# Mutating a minibinder against the archaeal endopeptidase HyCI

A tryptophan flanked by glutamates marks one edge of this site on HyCI, an archaeal hydrogenase 3 maturation endopeptidase. The site spans two helices and a loop, and a 75-residue minibinder meets it with its first and third helices.

Target sequence: MERVKIMVLGVGSTIRGDDGAGPEVASELESLSLPGVLAVDASTSPESFVGWVEEHRPEHLIIVDVADMGLRPGEVRRIPKEKIGGEFLSTHSLPLTVLWEMLEEAAGEVVLLGIQPYTTALGSEMSEPVKSAVRRVVELIAEGRWGEVEELS

Starting binder: LTPAEGARRREFMPHLIHAVVDYSQERPDFAEIPEEEAMAELRRRLAALGDAEQFELNLGSVRRLLRLMAEDLRQ

A model of the two together, with the target as the first chain:
């Protein structure tokens, strides 16, 4: 069995406009059938995939999610661990900080890529800036270039 | 792990996470519960879900999650 080097979790809701960006990145990466890459649509429950990450023990775990970073729509940032706060998954679900610790024990590196949305209104379509961001993120991941993404300051 | 063993662990992990989250929300004093008390309660909950064997095979993961949740709640 080929070893998974890069695992991608696309987080978000496809019925909420730009919030579908993470799942779309995962879907596009899956369609490319890249060697050593396992991309998964994690929907709004990334904690359900801890067992998958533990099974594969990837060298790199990339989480792609939409985040309001106060930037222009479609901007992408690498979000450092200390800035992940409780806004992700923090209500009834496992806090992202706890999730991150569990994932770090299972993967060599955990990377969070945040995409700035234009709208996440229920029933809206993904905006053009975010569609472009999805294509860029897919390319970055396919080429192993997520380290070039500007860190959120 | 064999494919079958991997599948059982993958199914167990969400059950464990959700049980710990539910327990932590039911107990305002969760961060102060002695670890062995929390382990005993989680053992009962996961056994009720049919996960007794997986609980015993994954004690380290259970303890680690309990500690992480307690630490998070203290902040």
């Amino acid at each position: 069995m080929e070893r998974v080097k890069i695992m991608v979790l696309g987080v978000g809701s496809t019925i909420r406009g730009d919030d579908g960006a993470g799942p779309e990145v995962a879907s596009e990466l899956e369609s490319l059938s890249l060697p050593g890459v396992l991309a998964v649509d994690a929907s709004t429950s990334p904690e359900s995939f801890v067992g998958w990450v533990e099974e594969h023990r990837p060298e790199h775990l990339i989480i792609v999610d939409v985040a309001d970073m106060g930037l222009r729509p479609g901007e992408v940032r690498r979000i450092p661990k200390e800035k992940i706060g409780g806004e992700f998954l923090s209500t009834h679900s496992l806090p992202l900080t706890v999730l991150w610790e569990m994932l770090e024990e299972a993967a060599g590196e955990v990377v969070l890529l945040g995409i700035q949305p234009y709208t996440t209104a229920l029933g809206s379509e993904m905006s053009e800036p975010v569609k472009s961001a999805v294509r860029r993120v897919v390319e970055l991941i396919a080429e192993g270039r997520w380290g070039e993404v500007e860190e959120l300051s | 792990l064999t494919p079958a063993e991997g599948a059982r662990r993958r199914e167990f992990m969400p059950h464990l996470i959700h049980a710990v989250v539910d327990y932590s929300q039911e107990r305002p004093d969760f961060a102060e519960i002695p670890e062995e008390e929390a382990m005993a309660e989680l053992r009962r909950r996961l056994a009720a879900l049919g996960d007794a064997e997986q609980f015993e095979l994954n004690l380290g993961s259970v303890r680690r999650l309990l500690r992480l949740m307690a630490e998070d709640l203290r902040q």

Structures and binding outcomes alike come from computation, and none is measured. Each step mutates the best design so far, called the template, and is compared with it. Mutated residues always belong to the binder.

## E71->R

Q: What does E71->R do in helix 3?

A: Predicted binding is improved. E71 has no lasting contact with the target, whereas R71 forms a salt bridge with target E101. Reversing the charge probably suits this acidic patch, and R71 enters the template.

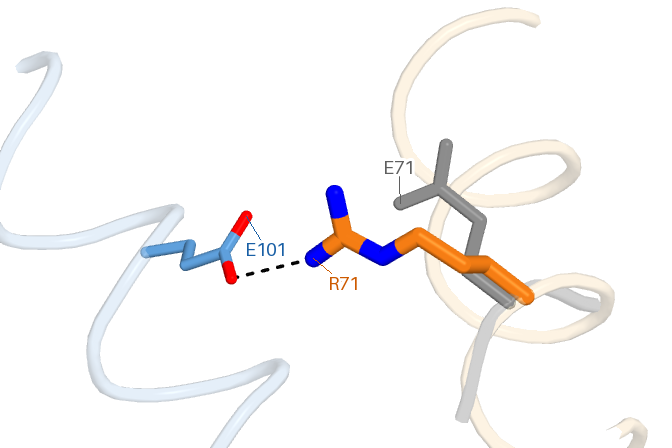
E71->R beside target E101, with the old side chain gray, the new one orange and target residues blue. Here and below, any dashes link polar atoms that lie close in one sampled model; the discussion ignores those that don't recur across predictions.

## R9->A

Q: How does R9->A in helix 1 fare?

A: It is predicted to be deleterious. R9 forms a salt bridge with target E54, which alanine cannot supply, and the variant cannot be placed reliably on the target. R9 stays.

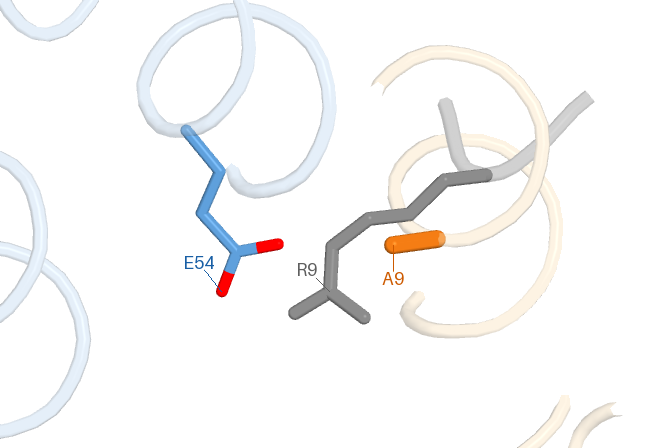
R9->A with target E54.

## G6->H + M69->Y

Q: What follows from G6->H + M69->Y?

A: Predicted binding is reduced, and the binding mode becomes uncertain. G6 only grazes target E55 from helix 1, while M69 in helix 3 rests on target P95 and V98. A rigid tyrosine ring may fit there poorly, but either mutation could be responsible. Neither is kept.

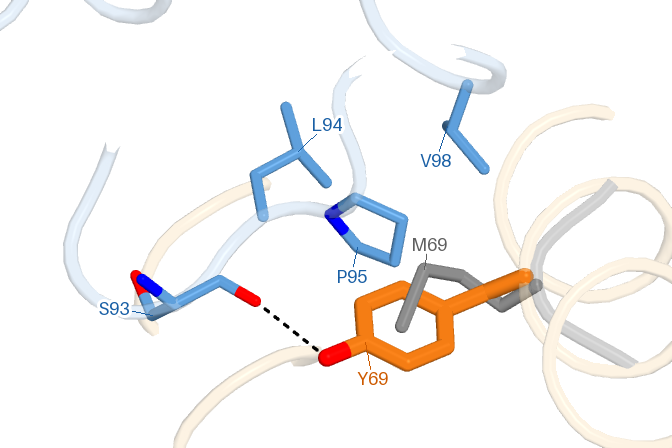
M69->Y with target S93, L94, P95 and V98.

## I17->N

Q: What is the effect of I17->N in helix 1?

A: Predicted binding is greatly reduced. I17 nestles against target E47, V50, L94 and M102, a mostly hydrophobic patch where a polar amide is probably costly to bury. No dependable complex emerges with asparagine, so I17 remains.

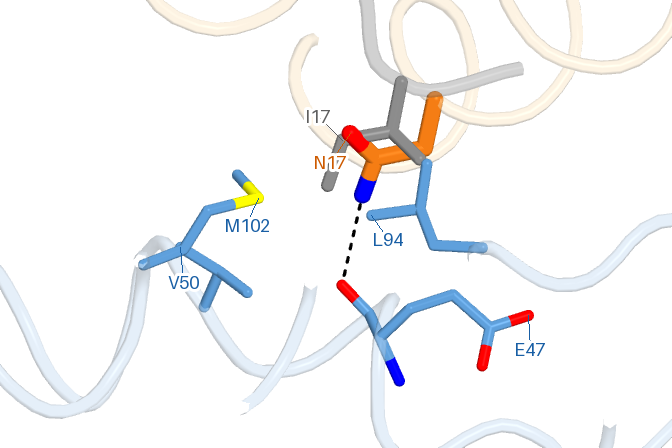
I17->N with target E47, V50, L94 and M102.

## R64->Q

Q: How does the design respond to R64->Q in helix 3?

A: The mutation is predicted to be strongly deleterious. R64 forms salt bridges with target E101 and E105. Glutamine is shorter and uncharged, which may explain why the variant finds no convincing position. The template keeps R64.

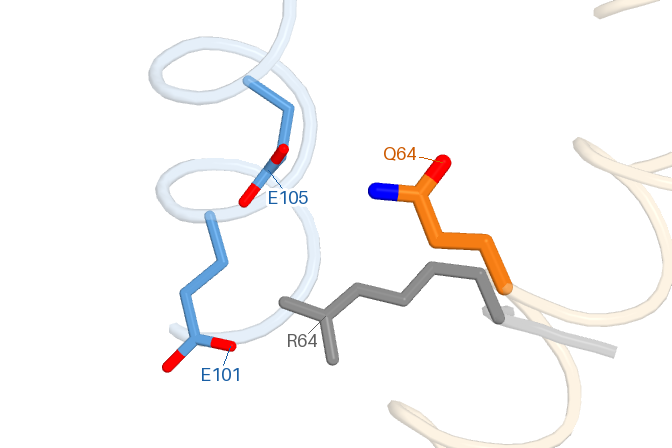
R64->Q with target E101 and E105.

## L65->I + L68->I

Q: What happens with L65->I + L68->I in helix 3?

A: Predicted binding is sharply reduced, with no trustworthy model of the complex. L65 lies against target M102, and L68 against target V98 and E101. Isoleucine branches nearer the backbone and could disturb the packing or the helix, though the two effects cannot be separated. Both leucines stay.

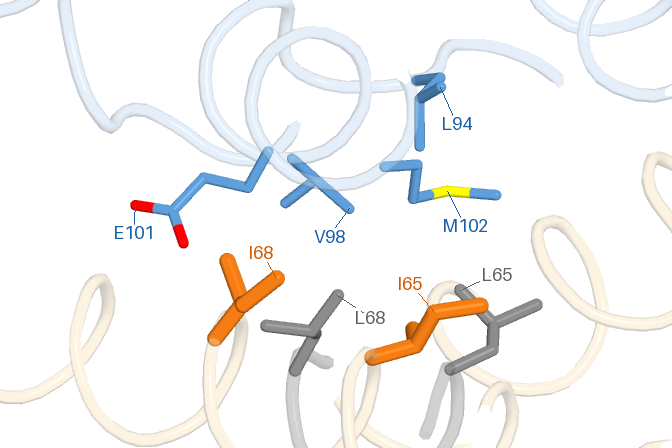
L65->I + L68->I with target L94, V98, E101 and M102.

## D72->L

Q: What does D72->L bring to helix 3?

A: It is predicted to be highly deleterious. D72 touches target P95 and V98 and hydrogen-bonds to target T97. Leucine cannot make that bond, a possible reason why the variant's placement is uncertain. D72 is retained.

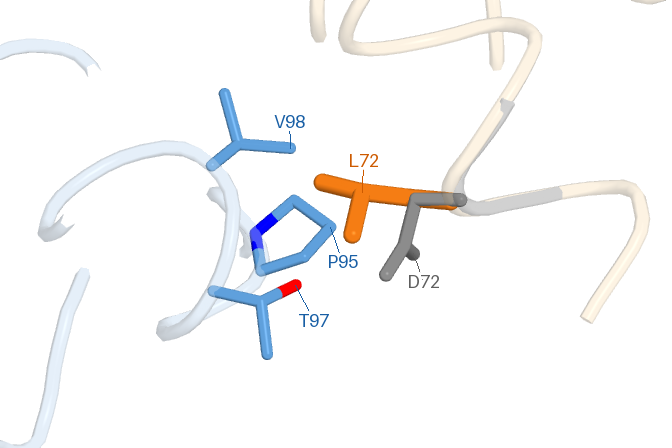
D72->L, laid onto the earlier design's pose, with target P95, T97 and V98.

## M13->F + S61->W

Q: How do M13->F + S61->W perform together?

A: The pair is predicted to be beneficial. In helix 1, M13 touches target G51, while F13 also covers V50 and E54. In helix 3, S61 has no regular partner, while W61 reaches target E54, M102, E105 and A106. The rings plausibly fill open space, although neither can be credited alone. Both join the template.

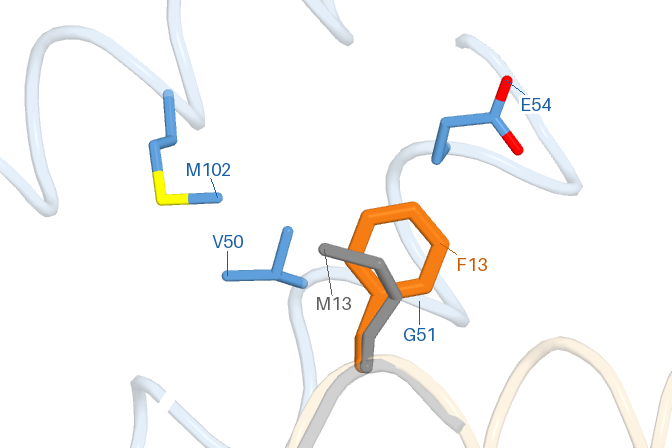
M13->F with target V50, G51, E54 and M102.

## G6->M

Q: What comes of G6->M in helix 1?

A: Predicted binding is essentially unchanged. Methionine leans on target E55, which glycine only brushes, but nonpolar contact with a charged residue seems to add little. The template keeps G6.

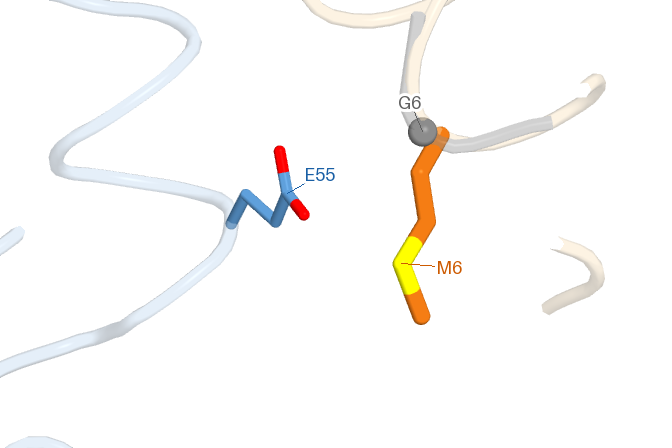
G6->M with target E55.

## Q25->R

Q: What is the result of Q25->R in helix 1?

A: It is predicted to be neutral. Q25 makes no persistent contact, and arginine merely skims target H92 and S93, probably too lightly to matter. Q25 stays.

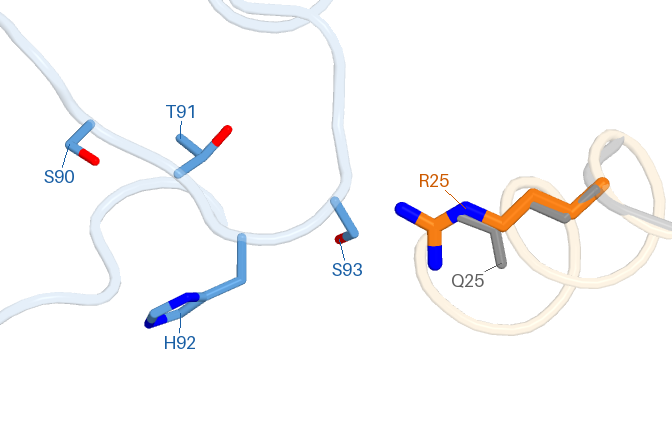
Q25->R with target S90, T91, H92 and S93.

## Q25->K

Q: And what about Q25->K?

A: Predicted binding is again about unchanged. Neither glutamine nor lysine engages the target consistently, suggesting that this position lies at the fringe of the interface. The template is left as it is.

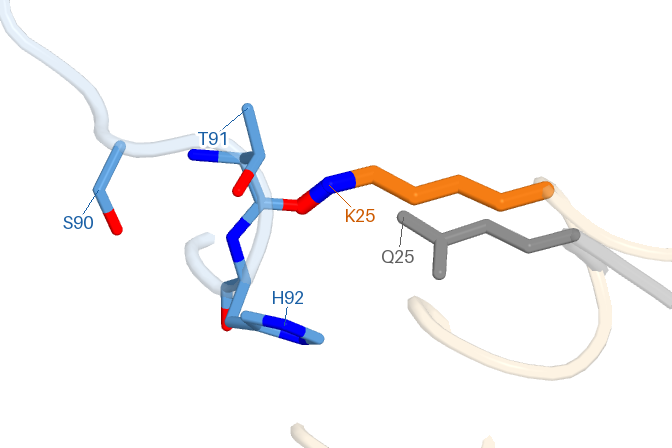
Q25->K with target S90, T91 and H92.

## G6->R

Q: How does G6->R turn out?

A: Predicted binding is improved. Where glycine hardly reaches target E55, arginine lies against it and forms a salt bridge, although binder R10 loses contact with target G51. Since methionine here is predicted to be neutral, charge probably matters more than bulk. R6 is carried forward.

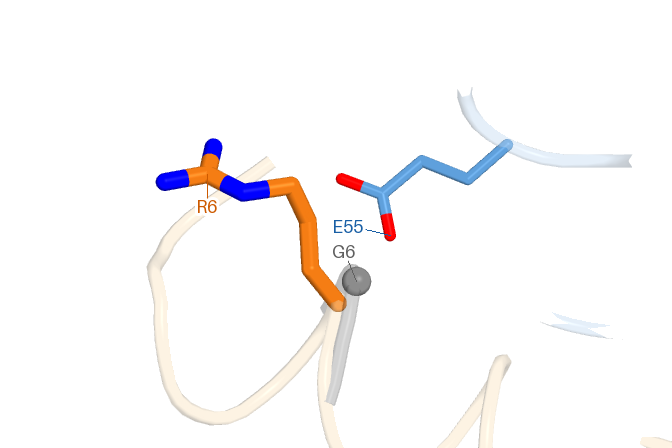
G6->R with target E55.

## P14->V

Q: What does P14->V do in helix 1?

A: Predicted binding is greatly reduced. P14 just grazes target S48, and valine has no stable contact. The binder shifts, R10 no longer rests on target E55, and W61 loses a hydrogen bond to target E54. Proline may shape the helix in a way that positions these side chains. P14 remains.

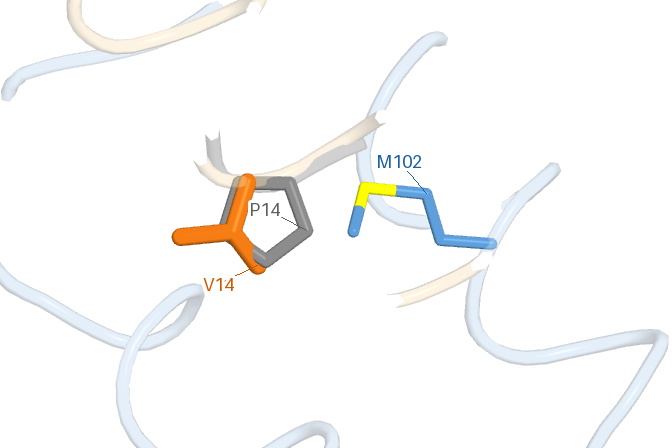
P14->V with target M102, the old binder laid onto the new pose.

## F13->T + R71->K

Q: What is the outcome of F13->T + R71->K?

A: The pair is predicted to be strongly deleterious, and no reliable binding mode appears. Threonine is much smaller than the ring covering target V50, G51 and E54. Lysine keeps the charge but may reproduce arginine's salt bridge to target E101 poorly. Their shares are unknown, and both are discarded.

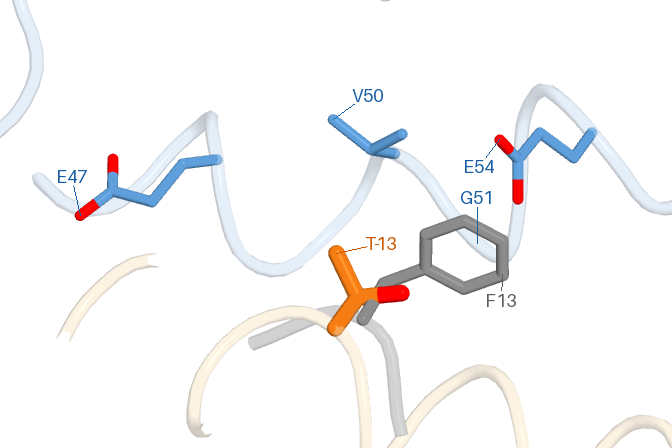
F13->T with target E47, V50, G51 and E54.

## F13->Y

Q: How does F13->Y compare with the template?

A: Predicted binding is much reduced. Tyrosine covers the same target residues, V50, G51 and E54, and binder R10 regains target G51. However, target E54 loses its salt bridge with R9 and its hydrogen bond with W61. The added hydroxyl may disturb that polar network, and F13 stays.

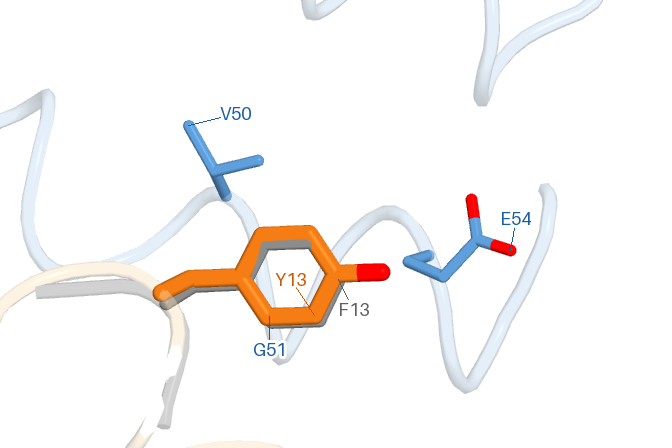
F13->Y with target V50, G51 and E54.

## R9->M

Q: What happens on making R9->M?

A: It is predicted to be deleterious. The salt bridge with target E54 gives way to simple contact with target E55, and binder R10 loses its packing there. Together with the alanine result, this suggests that positive charge helps at position 9. R9 is kept.

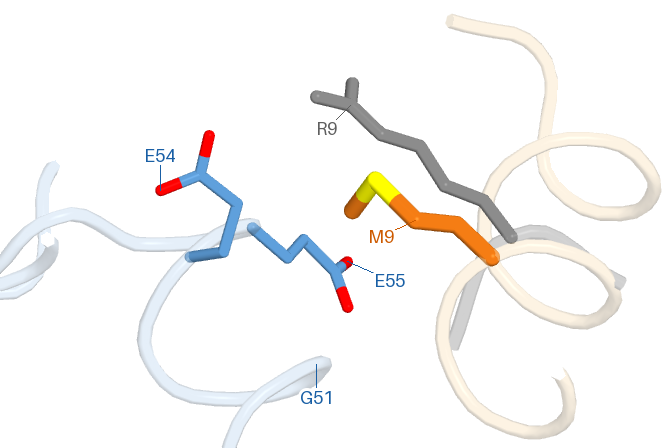
R9->M with target G51, E54 and E55.

## R6->H + R71->H

Q: What follows from R6->H + R71->H?

A: Predicted binding is steeply reduced. H6 still touches target E55, with a hydrogen bond replacing the salt bridge, while H71 fails to hold target E101. Binder R64 also loses its bridge to E101, and W61 leaves target A106. Histidine, shorter and mostly uncharged, probably substitutes poorly at one or both positions. The arginines stay.

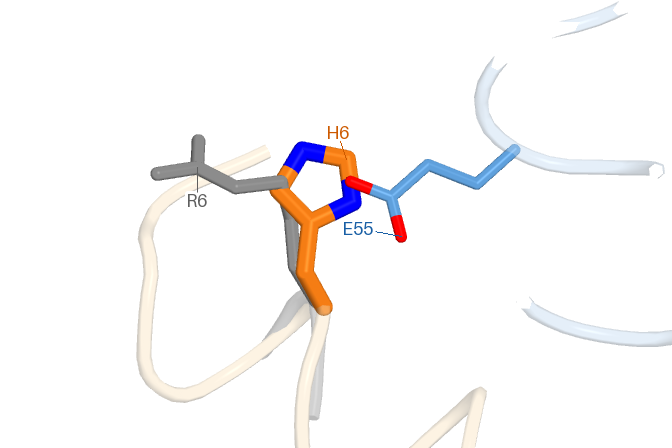
R6->H with target E55.

## I17->V

Q: What is the effect of I17->V?

A: It is predicted to be highly deleterious. In this template I17 touches target L94 and M102, but valine reaches only L94. Binder R10, F13 and W61 also lose packing on target E55, E54 and A106, respectively. Taken with the asparagine result, this suggests that both size and hydrophobicity matter. I17 remains.

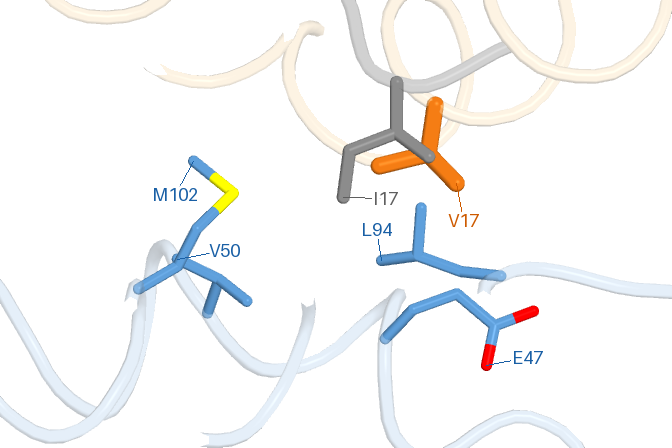
I17->V with target E47, V50, L94 and M102.

## L16->A

Q: How does L16->A in helix 1 fare?

A: Predicted binding is improved, although neither side chain has a lasting contact with the target. Binder R10 gains target G51, and R64 and L68 gain target M102. Meanwhile R6 loses packing on target E55, R9 its bridge to E54, and I17 its contact with M102. These exchanges do not clearly explain the gain, though alanine may let the helices settle differently. A16 enters the template.

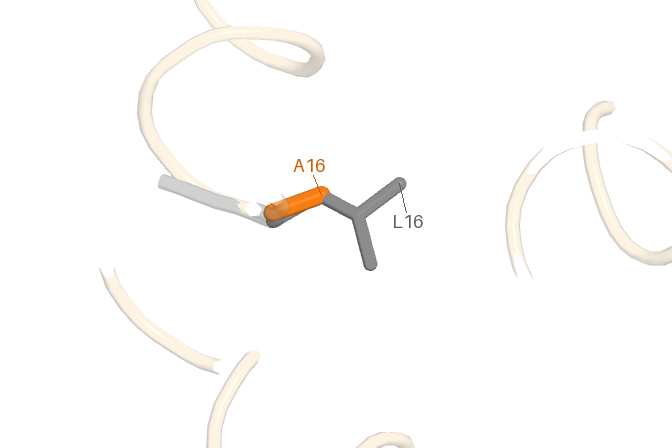
L16->A, with no target residue close enough to be drawn.

## The resulting design

The best design overall carries G6->R + M13->F + L16->A + S61->W + E71->R. Its predicted binding is greatly improved over the start, and its interface is modelled with confidence.

Final binder: LTPAERARRREFFPHAIHAVVDYSQERPDFAEIPEEEAMAELRRRLAALGDAEQFELNLGWVRRLLRLMARDLRQ

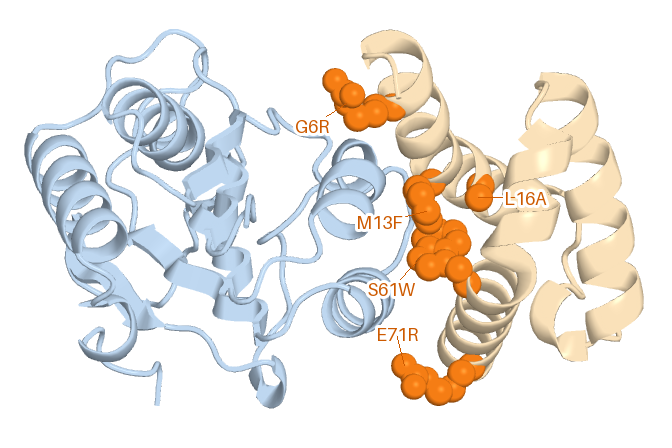
The whole final complex, with the target pale blue, the binder pale orange and side chains that differ from the start as orange spheres.

## What HyCI wants from a binder

The predictions favor a hydrophobic center. Binder F13 covers target V50, G51 and E54, while I17 meets V50 and L94. Binder W61, L65, L68 and M69 line the stretch from target P95 to M102, with W61 also hydrogen-bonding to E54. Binder H18 and V21 touch the target loop at H92, though neither is varied here.

Around that center, the predictions favor arginines facing glutamates. Binder R10 pairs with target E55, R64 with E105 and R71 with E101. Arginine is also preferred at binder positions 6 and 9, although neither holds a steady salt bridge in the final model. The models further favor keeping P14 and D72 and placing alanine at position 16, while position 25 seems indifferent to the changes tried.

The changes that the predictions disfavor are a smaller or polar side chain at binder position 17, a hydroxyl on the ring at 13, loss of charge at 9 or 64, valine at 14, leucine at 72, and isoleucines at 65 and 68 together.